# Substitutions in a minibinder against hydrogenase maturation protease

The target is hydrogenase maturation protease from Dehalococcoidia.

Target sequence: MADIHDSEHEPAPAPVLVLGVGNILLSDEGVGIRVVEEIMKYHLPECVEVLDGGTSQLVIVDLIRGRKKVIVVDAIRSDGPPGTLYKFGVEDLQAVAGQLGSAHDLGVVEAIFFLGLTGEIPDDITFFGVEPASFEPSLDLTPAVAAALPRLTQLVMEAAGIEQ

Starting binder: SRMREILLRVIERVLEQYDGDIDKIKELARKLKEQGNPAADAFINMVDYLQAPSEEDREEALDELQEAFSEILKEKAQ

Here is the predicted structure of the unmutated complex.
Amino acid sequence: MADIHDSEHEPAPAPVLVLGVGNILLSDEGVGIRVVEEIMKYHLPECVEVLDGGTSQLVIVDLIRGRKKVIVVDAIRSDGPPGTLYKFGVEDLQAVAGQLGSAHDLGVVEAIFFLGLTGEIPDDITFFGVEPASFEPSLDLTPAVAAALPRLTQLVMEAAGIEQ
Amino acid sequence: SRMREILLRVIERVLEQYDGDIDKIKELARKLKEQGNPAADAFINMVDYLQAPSEEDREEALDELQEAFSEILKEKAQ
Repeated sequence: MADIHDSEHEPAPAPVLVLGVGNILLSDEGVGIRVVEEIMKYHLPECVEVLDGGTSQLVIVDLIRGRKKVIVVDAIRSDGPPGTLYKFGVEDLQAVAGQLGSAHDLGVVEAIFFLGLTGEIPDDITFFGVEPASFEPSLDLTPAVAAALPRLTQLVMEAAGIEQ
Repeated sequence: SRMREILLRVIERVLEQYDGDIDKIKELARKLKEQGNPAADAFINMVDYLQAPSEEDREEALDELQEAFSEILKEKAQ
């Protein structure tokens, strides 16, 4: 009946999560993941976890559950010029749900709704995004989104408390 | 619509979680309603969707489900 008591090998999730979503095979649809890749070049405080969220919605629910703060980074179509930066909270989510990128990016919205059924939505959820120019197959960001990437990354790092 | 797609995926996930047992979902909704929990209306409207006798009733249930999630999000944002 004795269990392994070495709980130090399974640390509690960091209270701050930066979650990039999207698909790097579809040009600007990968911008959230590109931001995560850029942030990972810095020293991350122990209280901050930075992850690529491009898998099933069940994984996304588990990534979000129990966090104090969640920052989601995604491509967002909101009728601005390509490269336009956006920031919004959970209260805006239904108004912009149809403006989020591909179906993969919508998995975060689904996860938040599901967590709402159990009262488990984190108190602080912030979305950062950039207006895409293209979702055509390509490993490259379009010029407008590539030019916006450094500023988008800086804003996300500031919100997460990551030293630049 | 993408919102409709999201709502249907949430319904599917809830069904899977309860092994398709709508009676258990109804019981949960009743308990949550007695507690004043805003999720109660979401579960009620999911059941209404699943048991709808017509396409018109299914669409009405999805409209009400969307509104129930709007209320959950408003309370969280406050």

All structures and binding effects here are computed predictions, not measurements.

## Trial 1: Ala42Gly/Gln66Leu/Phe69Tyr/Lys76Arg

Q: How do these substitutions in binder helices 3 and 4 compare with the start, our first baseline?

A: They are predicted to be very harmful. No reliable complex emerges, so the new contacts are unknown. In the baseline, binder Phe69 lies against target Phe113 and Leu117, and binder Lys76 forms a salt bridge with target Asp123. Glycine may destabilize helix 3, but no cause is isolated.

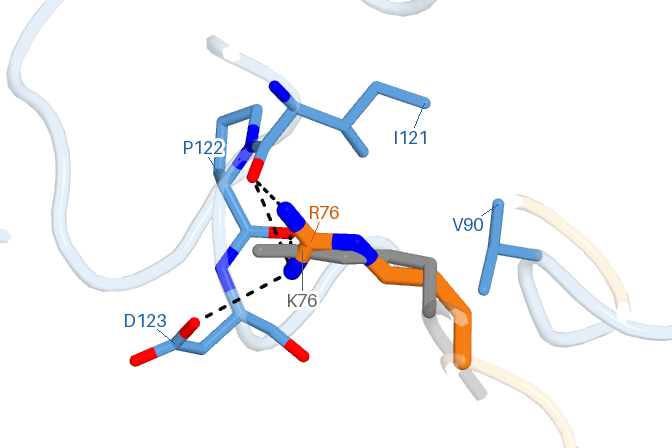
Binder Lys76Arg with target Val90, Ile121, Pro122 and Asp123; close-ups show old side chains in gray, new ones in orange and target residues in blue. These views use one predicted model apiece and draw its polar contacts as dashes; the text counts only contacts that most of the models share.

## Trial 2: Glu12Phe/Gln51Arg/Leu73Phe/Lys76Ala

Q: What happens when these are spread across three binder helices?

A: Computed binding is about unchanged, so the baseline stays. Binder positions 12 and 51 make no lasting target contact. Binder Phe73 extends leucine's contact with target Gln94 to Val90, Phe113 and Ile121, while binder Ala76 gives up the salt bridge. That bridge may be dispensable, or the added packing may offset its loss.

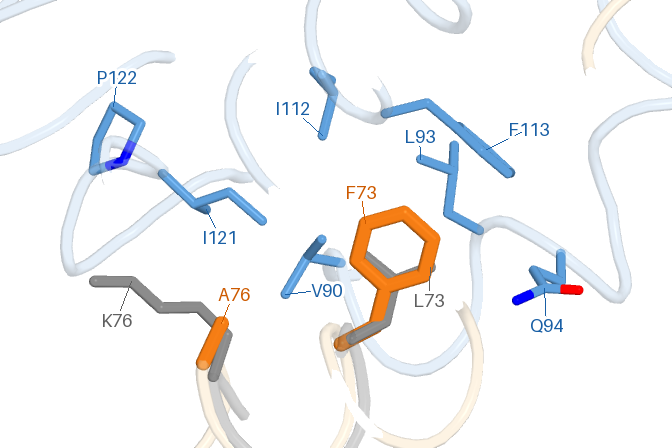
Binder Leu73Phe/Lys76Ala with target Val90, Gln94, Phe113 and Ile121.

## Trial 3: Arg2His/Val10Trp

Q: How does binder helix 1 take two aromatic rings?

A: The variant scores far below the baseline, with no dependable placement on the target. Binder Arg2 had touched target Gly98 and Leu106, and binder Val10 had fitted against target Glu110 and Phe113. Tryptophan may be too bulky there, though histidine could also contribute.

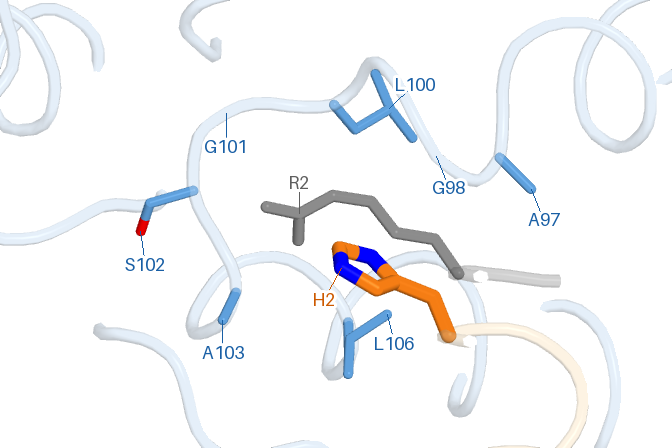
Binder Arg2His with target Ala97, Gly98 and Leu106.

## Trial 4: Met46Trp/Gln66Phe

Q: What about aromatic rings in binder helices 3 and 4?

A: Predicted affinity is much lower, and the binding arrangement is uncertain. The baseline rests binder Met46 on target Leu117, with a backbone hydrogen bond between binder Gln66 and target Gln94. Large, rigid rings may fit poorly where these flexible side chains sat.

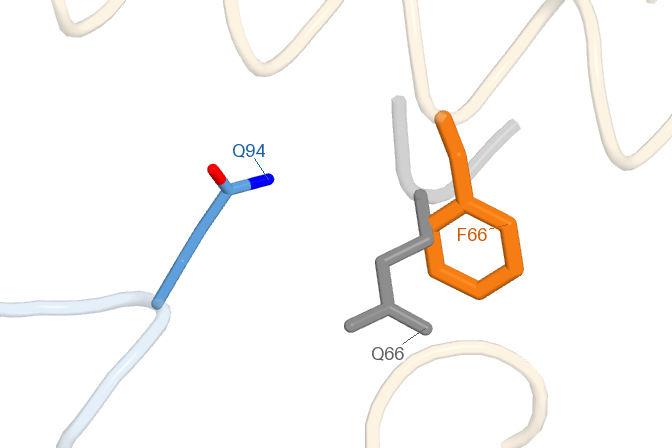
Binder Gln66Phe with target Gln94.

## Trial 5: Ile6Glu/Arg13His/Ala42Gln/Ser70Asp

Q: What follows from this set, which adds two acids to the binder?

A: Computed binding goes down sharply, leaving no trustworthy complex. Binder Ile6 had nestled among target Leu106, Val109, Glu110 and Phe113. Glutamate there would put negative charge on a largely nonpolar patch beside another acid, a plausible cost that cannot be separated from the other substitutions.

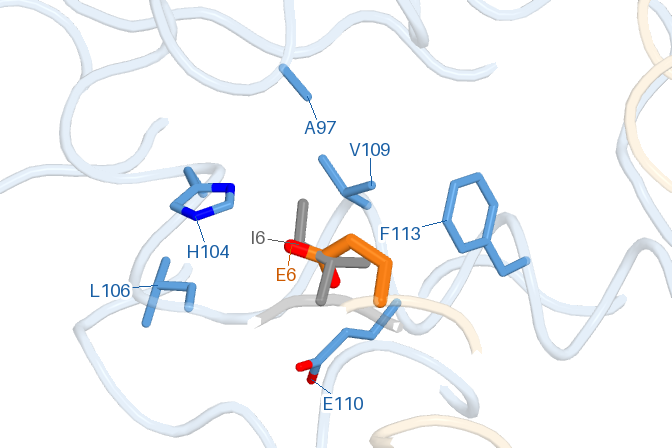
Binder Ile6Glu with target Leu106, Val109, Glu110 and Phe113.

## Trial 6: Arg13Glu/Phe69Leu

Q: How does a charge reversal fare alongside a smaller hydrophobic side chain?

A: The pair is predicted to be harmful. Binder Arg13 had formed a salt bridge with target Glu110 and leaned on Phe114. Binder Glu13 hydrogen-bonds to target Gln57 but sits near the like charge of Glu110. Binder Leu69 keeps phenylalanine's partners, making repulsion the likelier explanation, although binder Leu7 and Val14 also lose aromatic contacts.

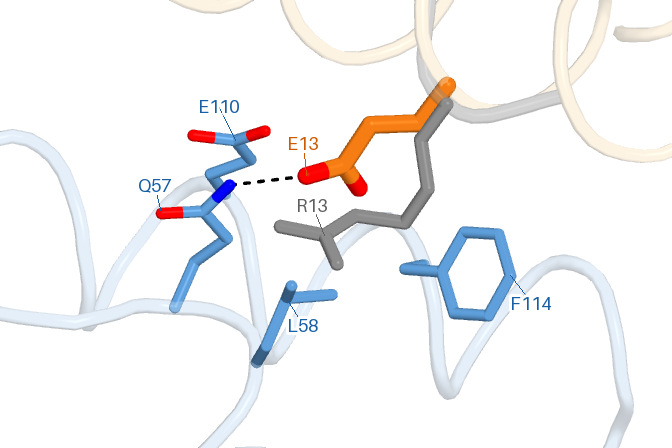
Binder Arg13Glu with target Gln57, Glu110 and Phe114.

## Trial 7: Leu7Met/Arg13Lys/Met46Gln/Leu73Met

Q: What do these replacements of broadly similar size do?

A: They score far below the baseline, without a credible bound structure. Binder Leu7, Met46 and Leu73 had touched target Phe113, Leu117 and Gln94, respectively. Polar glutamine may suit target Leu117 poorly, but the old contacts do not settle the cause.

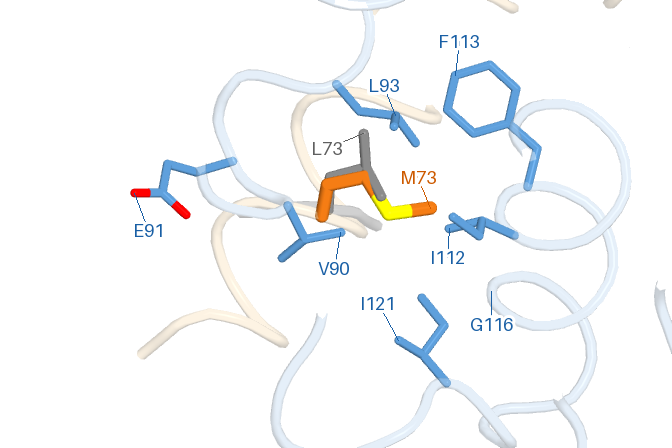
Binder Leu73Met with target Val90, Phe113 and Ile121.

## Trial 8: Arg9Gln/Val10Gln

Q: What is the effect of neighboring glutamines in binder helix 1?

A: Predicted affinity is far lower, and the binder cannot be placed reliably. The pair removes the charge that binder Arg9 uses to pair with target Glu110, and makes binder position 10 polar beside target Phe113. Either could be costly.

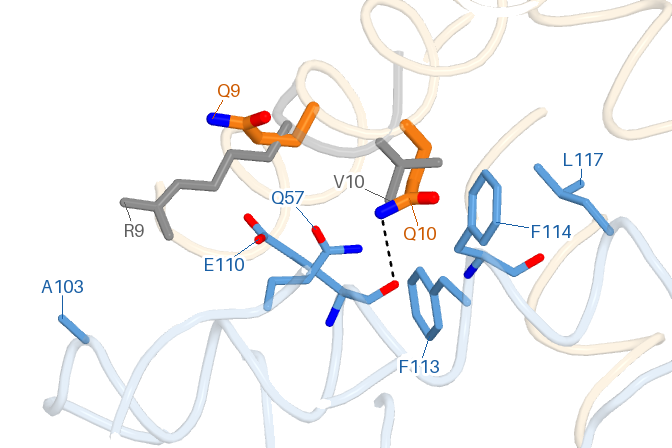
Binder Arg9Gln/Val10Gln with target Glu110, Phe113 and Phe114.

## Trial 9: Arg13Met/Lys76Val

Q: What happens when two positive binder residues become nonpolar?

A: Computed binding goes up, and both substitutions enter the baseline. Binder Met13 lies against target Gln57, Glu110 and Phe114, while binder Val76 touches target Ile121. The old salt bridges to target Glu110 and Asp123 are gone, as is lysine's hydrogen bond to the Ile121 backbone. Covering nonpolar surface may be worth more here than those charge pairs, though neither substitution is tested alone.

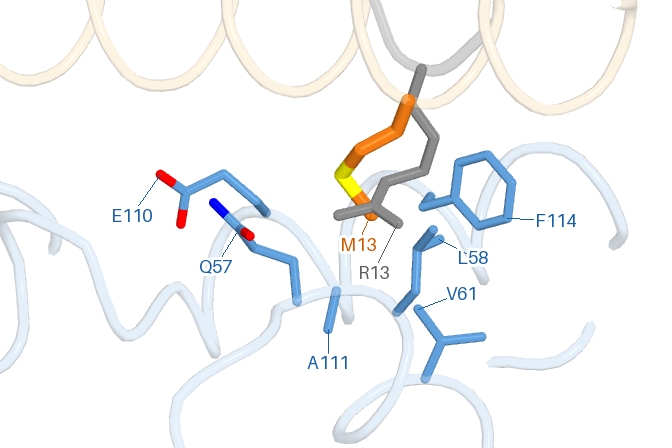
Binder Arg13Met with target Gln57, Glu110 and Phe114.

## Trial 10: Arg2Leu/Leu7Ile

Q: How do these changes early in binder helix 1 fare?

A: They score far below the new baseline. Binder position 2 shifts from target Gly98 to Ala97, and binder Ile7 loses leucine's contact with target Phe113. Binder Val10 also leaves target Phe113, while binder Met13 and Glu16 gain contact with target Leu58. This suggests that the helix has slipped, possibly because isoleucine branches closer to the backbone.

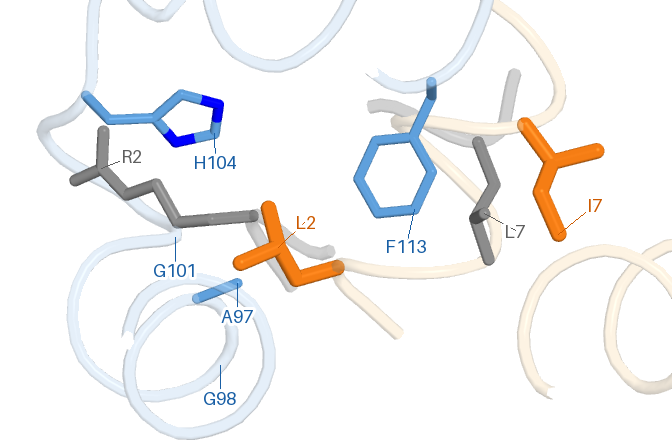
Binder Arg2Leu/Leu7Ile with target Ala97, Gly98 and Phe113.

## Trial 11: Phe43Tyr/Gln66Asn/Phe69Ile/Ser70Gly

Q: What comes of reshaping binder helices 3 and 4 this way?

A: The set is predicted to be helpful and joins the baseline. Binder Asn66 keeps the backbone hydrogen bond with target Gln94 and adds further hydrogen bonding to it. Binder Ile69 retains target Phe113 but releases Leu117, which binder Tyr43 still covers. Binder Gly70, like serine, only grazes target Gln94. The shorter amide may be better positioned, but the gain belongs to the whole set.

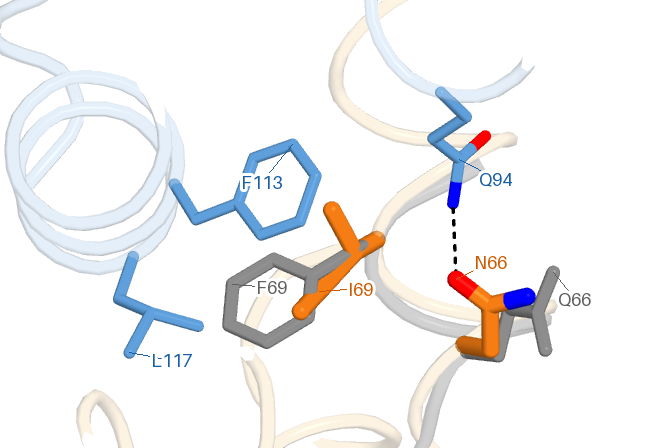
Binder Gln66Asn/Phe69Ile with target Gln94, Phe113 and Leu117.

## Trial 12: Arg2Tyr/Met46Leu/Ile69Gln/Ile72Phe

Q: How does this mix of aromatic, aliphatic and polar replacements do?

A: Predicted affinity is much lower. Binder Tyr2 and Gln69 add hydrogen bonds to the backbone of target Ala103 and Phe113, respectively, and binder Phe72 reaches target Ile121. However, binder Leu46 only skims target Leu117, and binder Val10 and Leu73 lose target Phe113 and Gln94, respectively. The additions apparently cannot make up for disturbed packing.

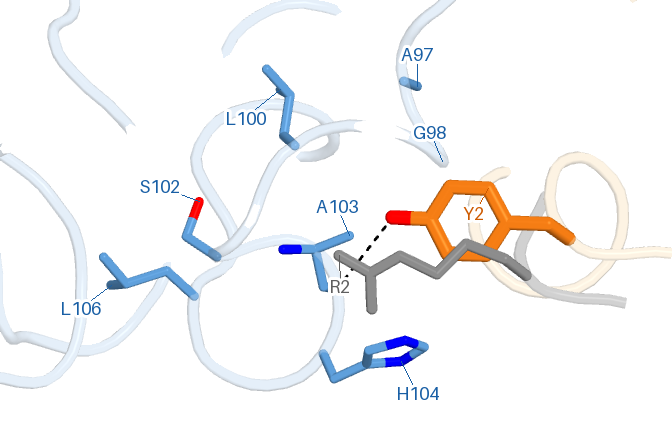
Binder Arg2Tyr with target Ala97, Gly98 and Ala103.

## Trial 13: Arg30Glu/Pro53Asp

Q: What do acids in binder helix 2 and a loop change?

A: They are predicted to be harmless but bring no gain, so the baseline stays. Neither position has a persistent target contact before or after, which probably explains the tolerance.

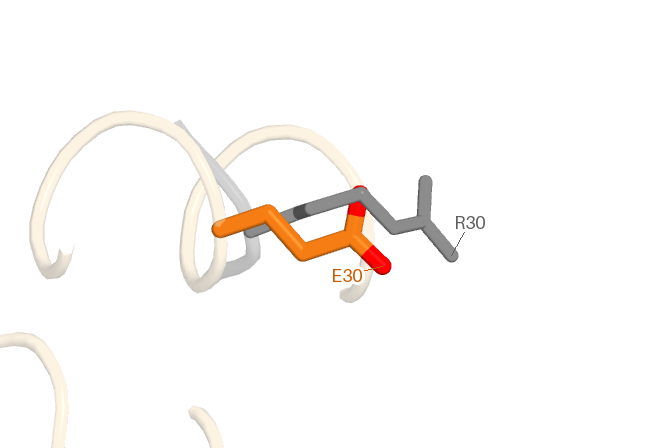
Binder Arg30Glu, with no target residue near enough to draw.

## Trial 14: Ala39Arg/Met46Ile

Q: How does this pair in binder helix 3 compare?

A: It scores about level with the baseline and is not kept. Where alanine touched only target Leu117, binder Arg39 also reaches Thr118 and Gly119. It and binder Tyr43 hydrogen-bond to the target Leu117 backbone. Binder Ile46 largely loses methionine's contact with that leucine, so gains and losses may cancel.

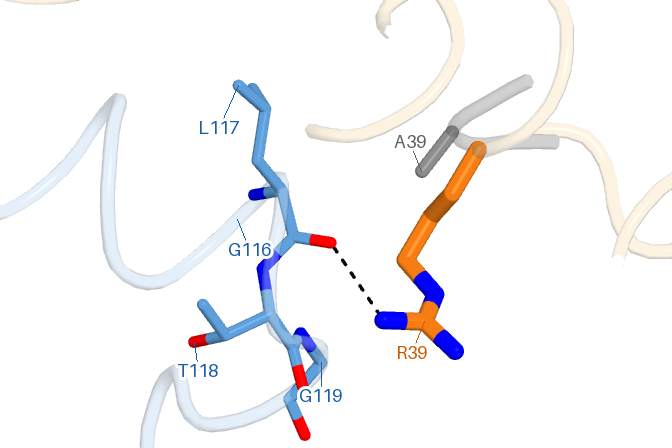
Binder Ala39Arg with target Leu117, Thr118 and Gly119.

## Trial 15: Glu16Phe/Gln17Arg/Ile69Val/Ile72Asn

Q: What results from these changes in binder helices 1 and 4?

A: Computed binding goes down, and the baseline stands. Binder Phe16 still only brushes target Leu58, and binder Val69 keeps target Phe113. Binder Arg17 gains target Phe114 and Thr118 but approaches positively charged target Arg65. Binder Asn72 trades packing against target Gly116 for a hydrogen bond to its backbone, while binder Leu7, Met46 and Leu73 lose contacts. Repulsion and looser packing may both contribute.

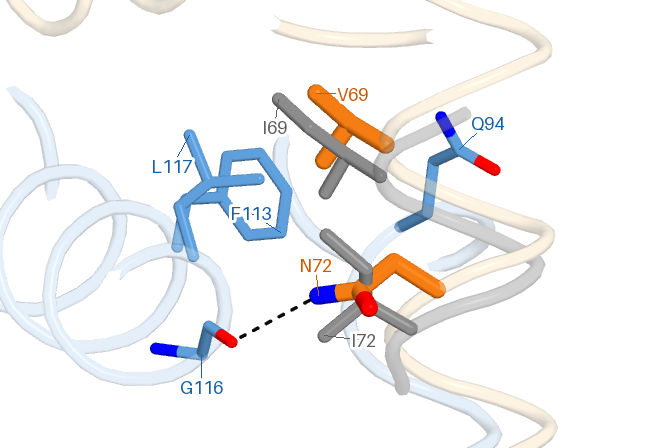
Binder Ile69Val/Ile72Asn with target Phe113, Gly116 and Leu117.

## The overall best

The design from trial 11 carries Arg13Met/Phe43Tyr/Gln66Asn/Phe69Ile/Ser70Gly/Lys76Val. It scores above the start, and its interface is predicted with confidence.

Final binder: SRMREILLRVIEMVLEQYDGDIDKIKELARKLKEQGNPAADAYINMVDYLQAPSEEDREEALDELNEAIGEILKEVAQ

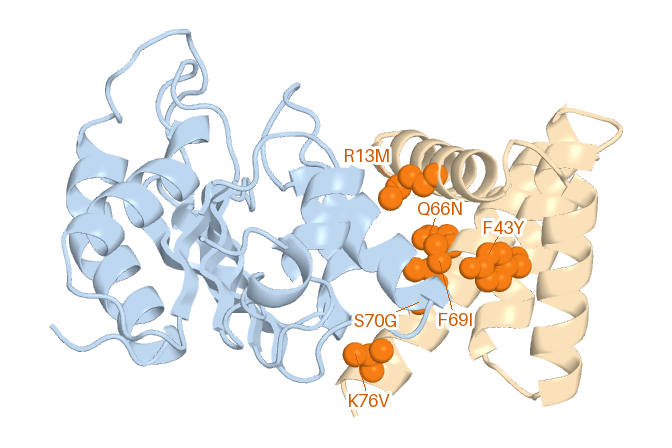
The final complex, with the target pale blue, the binder pale orange and side chains that differ from the start as orange spheres.

## What this target wants from a binder

The predictions favor close nonpolar packing on the target's helical Phe113, Phe114 and Leu117. Binder Met3, Ile6, Leu7, Val10, Ile69 and Leu73 surround target Phe113. Binder Met13 and Val14 cover target Phe114, while binder Ala39, Tyr43 and Met46 meet target Leu117. At the edge, binder Ile72 and Val76 supply nonpolar contact with target Gly116 and Ile121.

The favored polar partners are a positive side chain at binder position 9 for target Glu110 and a short amide at binder position 66 for target Gln94. Salt bridges from binder positions 13 and 76 appear unnecessary.

The predictions argue against acids at binder positions 6 and 13, tryptophan at 10 or 46, positive charge near target Arg65, and extra hydrogen bonds gained at the expense of packing. Because every trial combines substitutions, these preferences for individual positions remain inferences.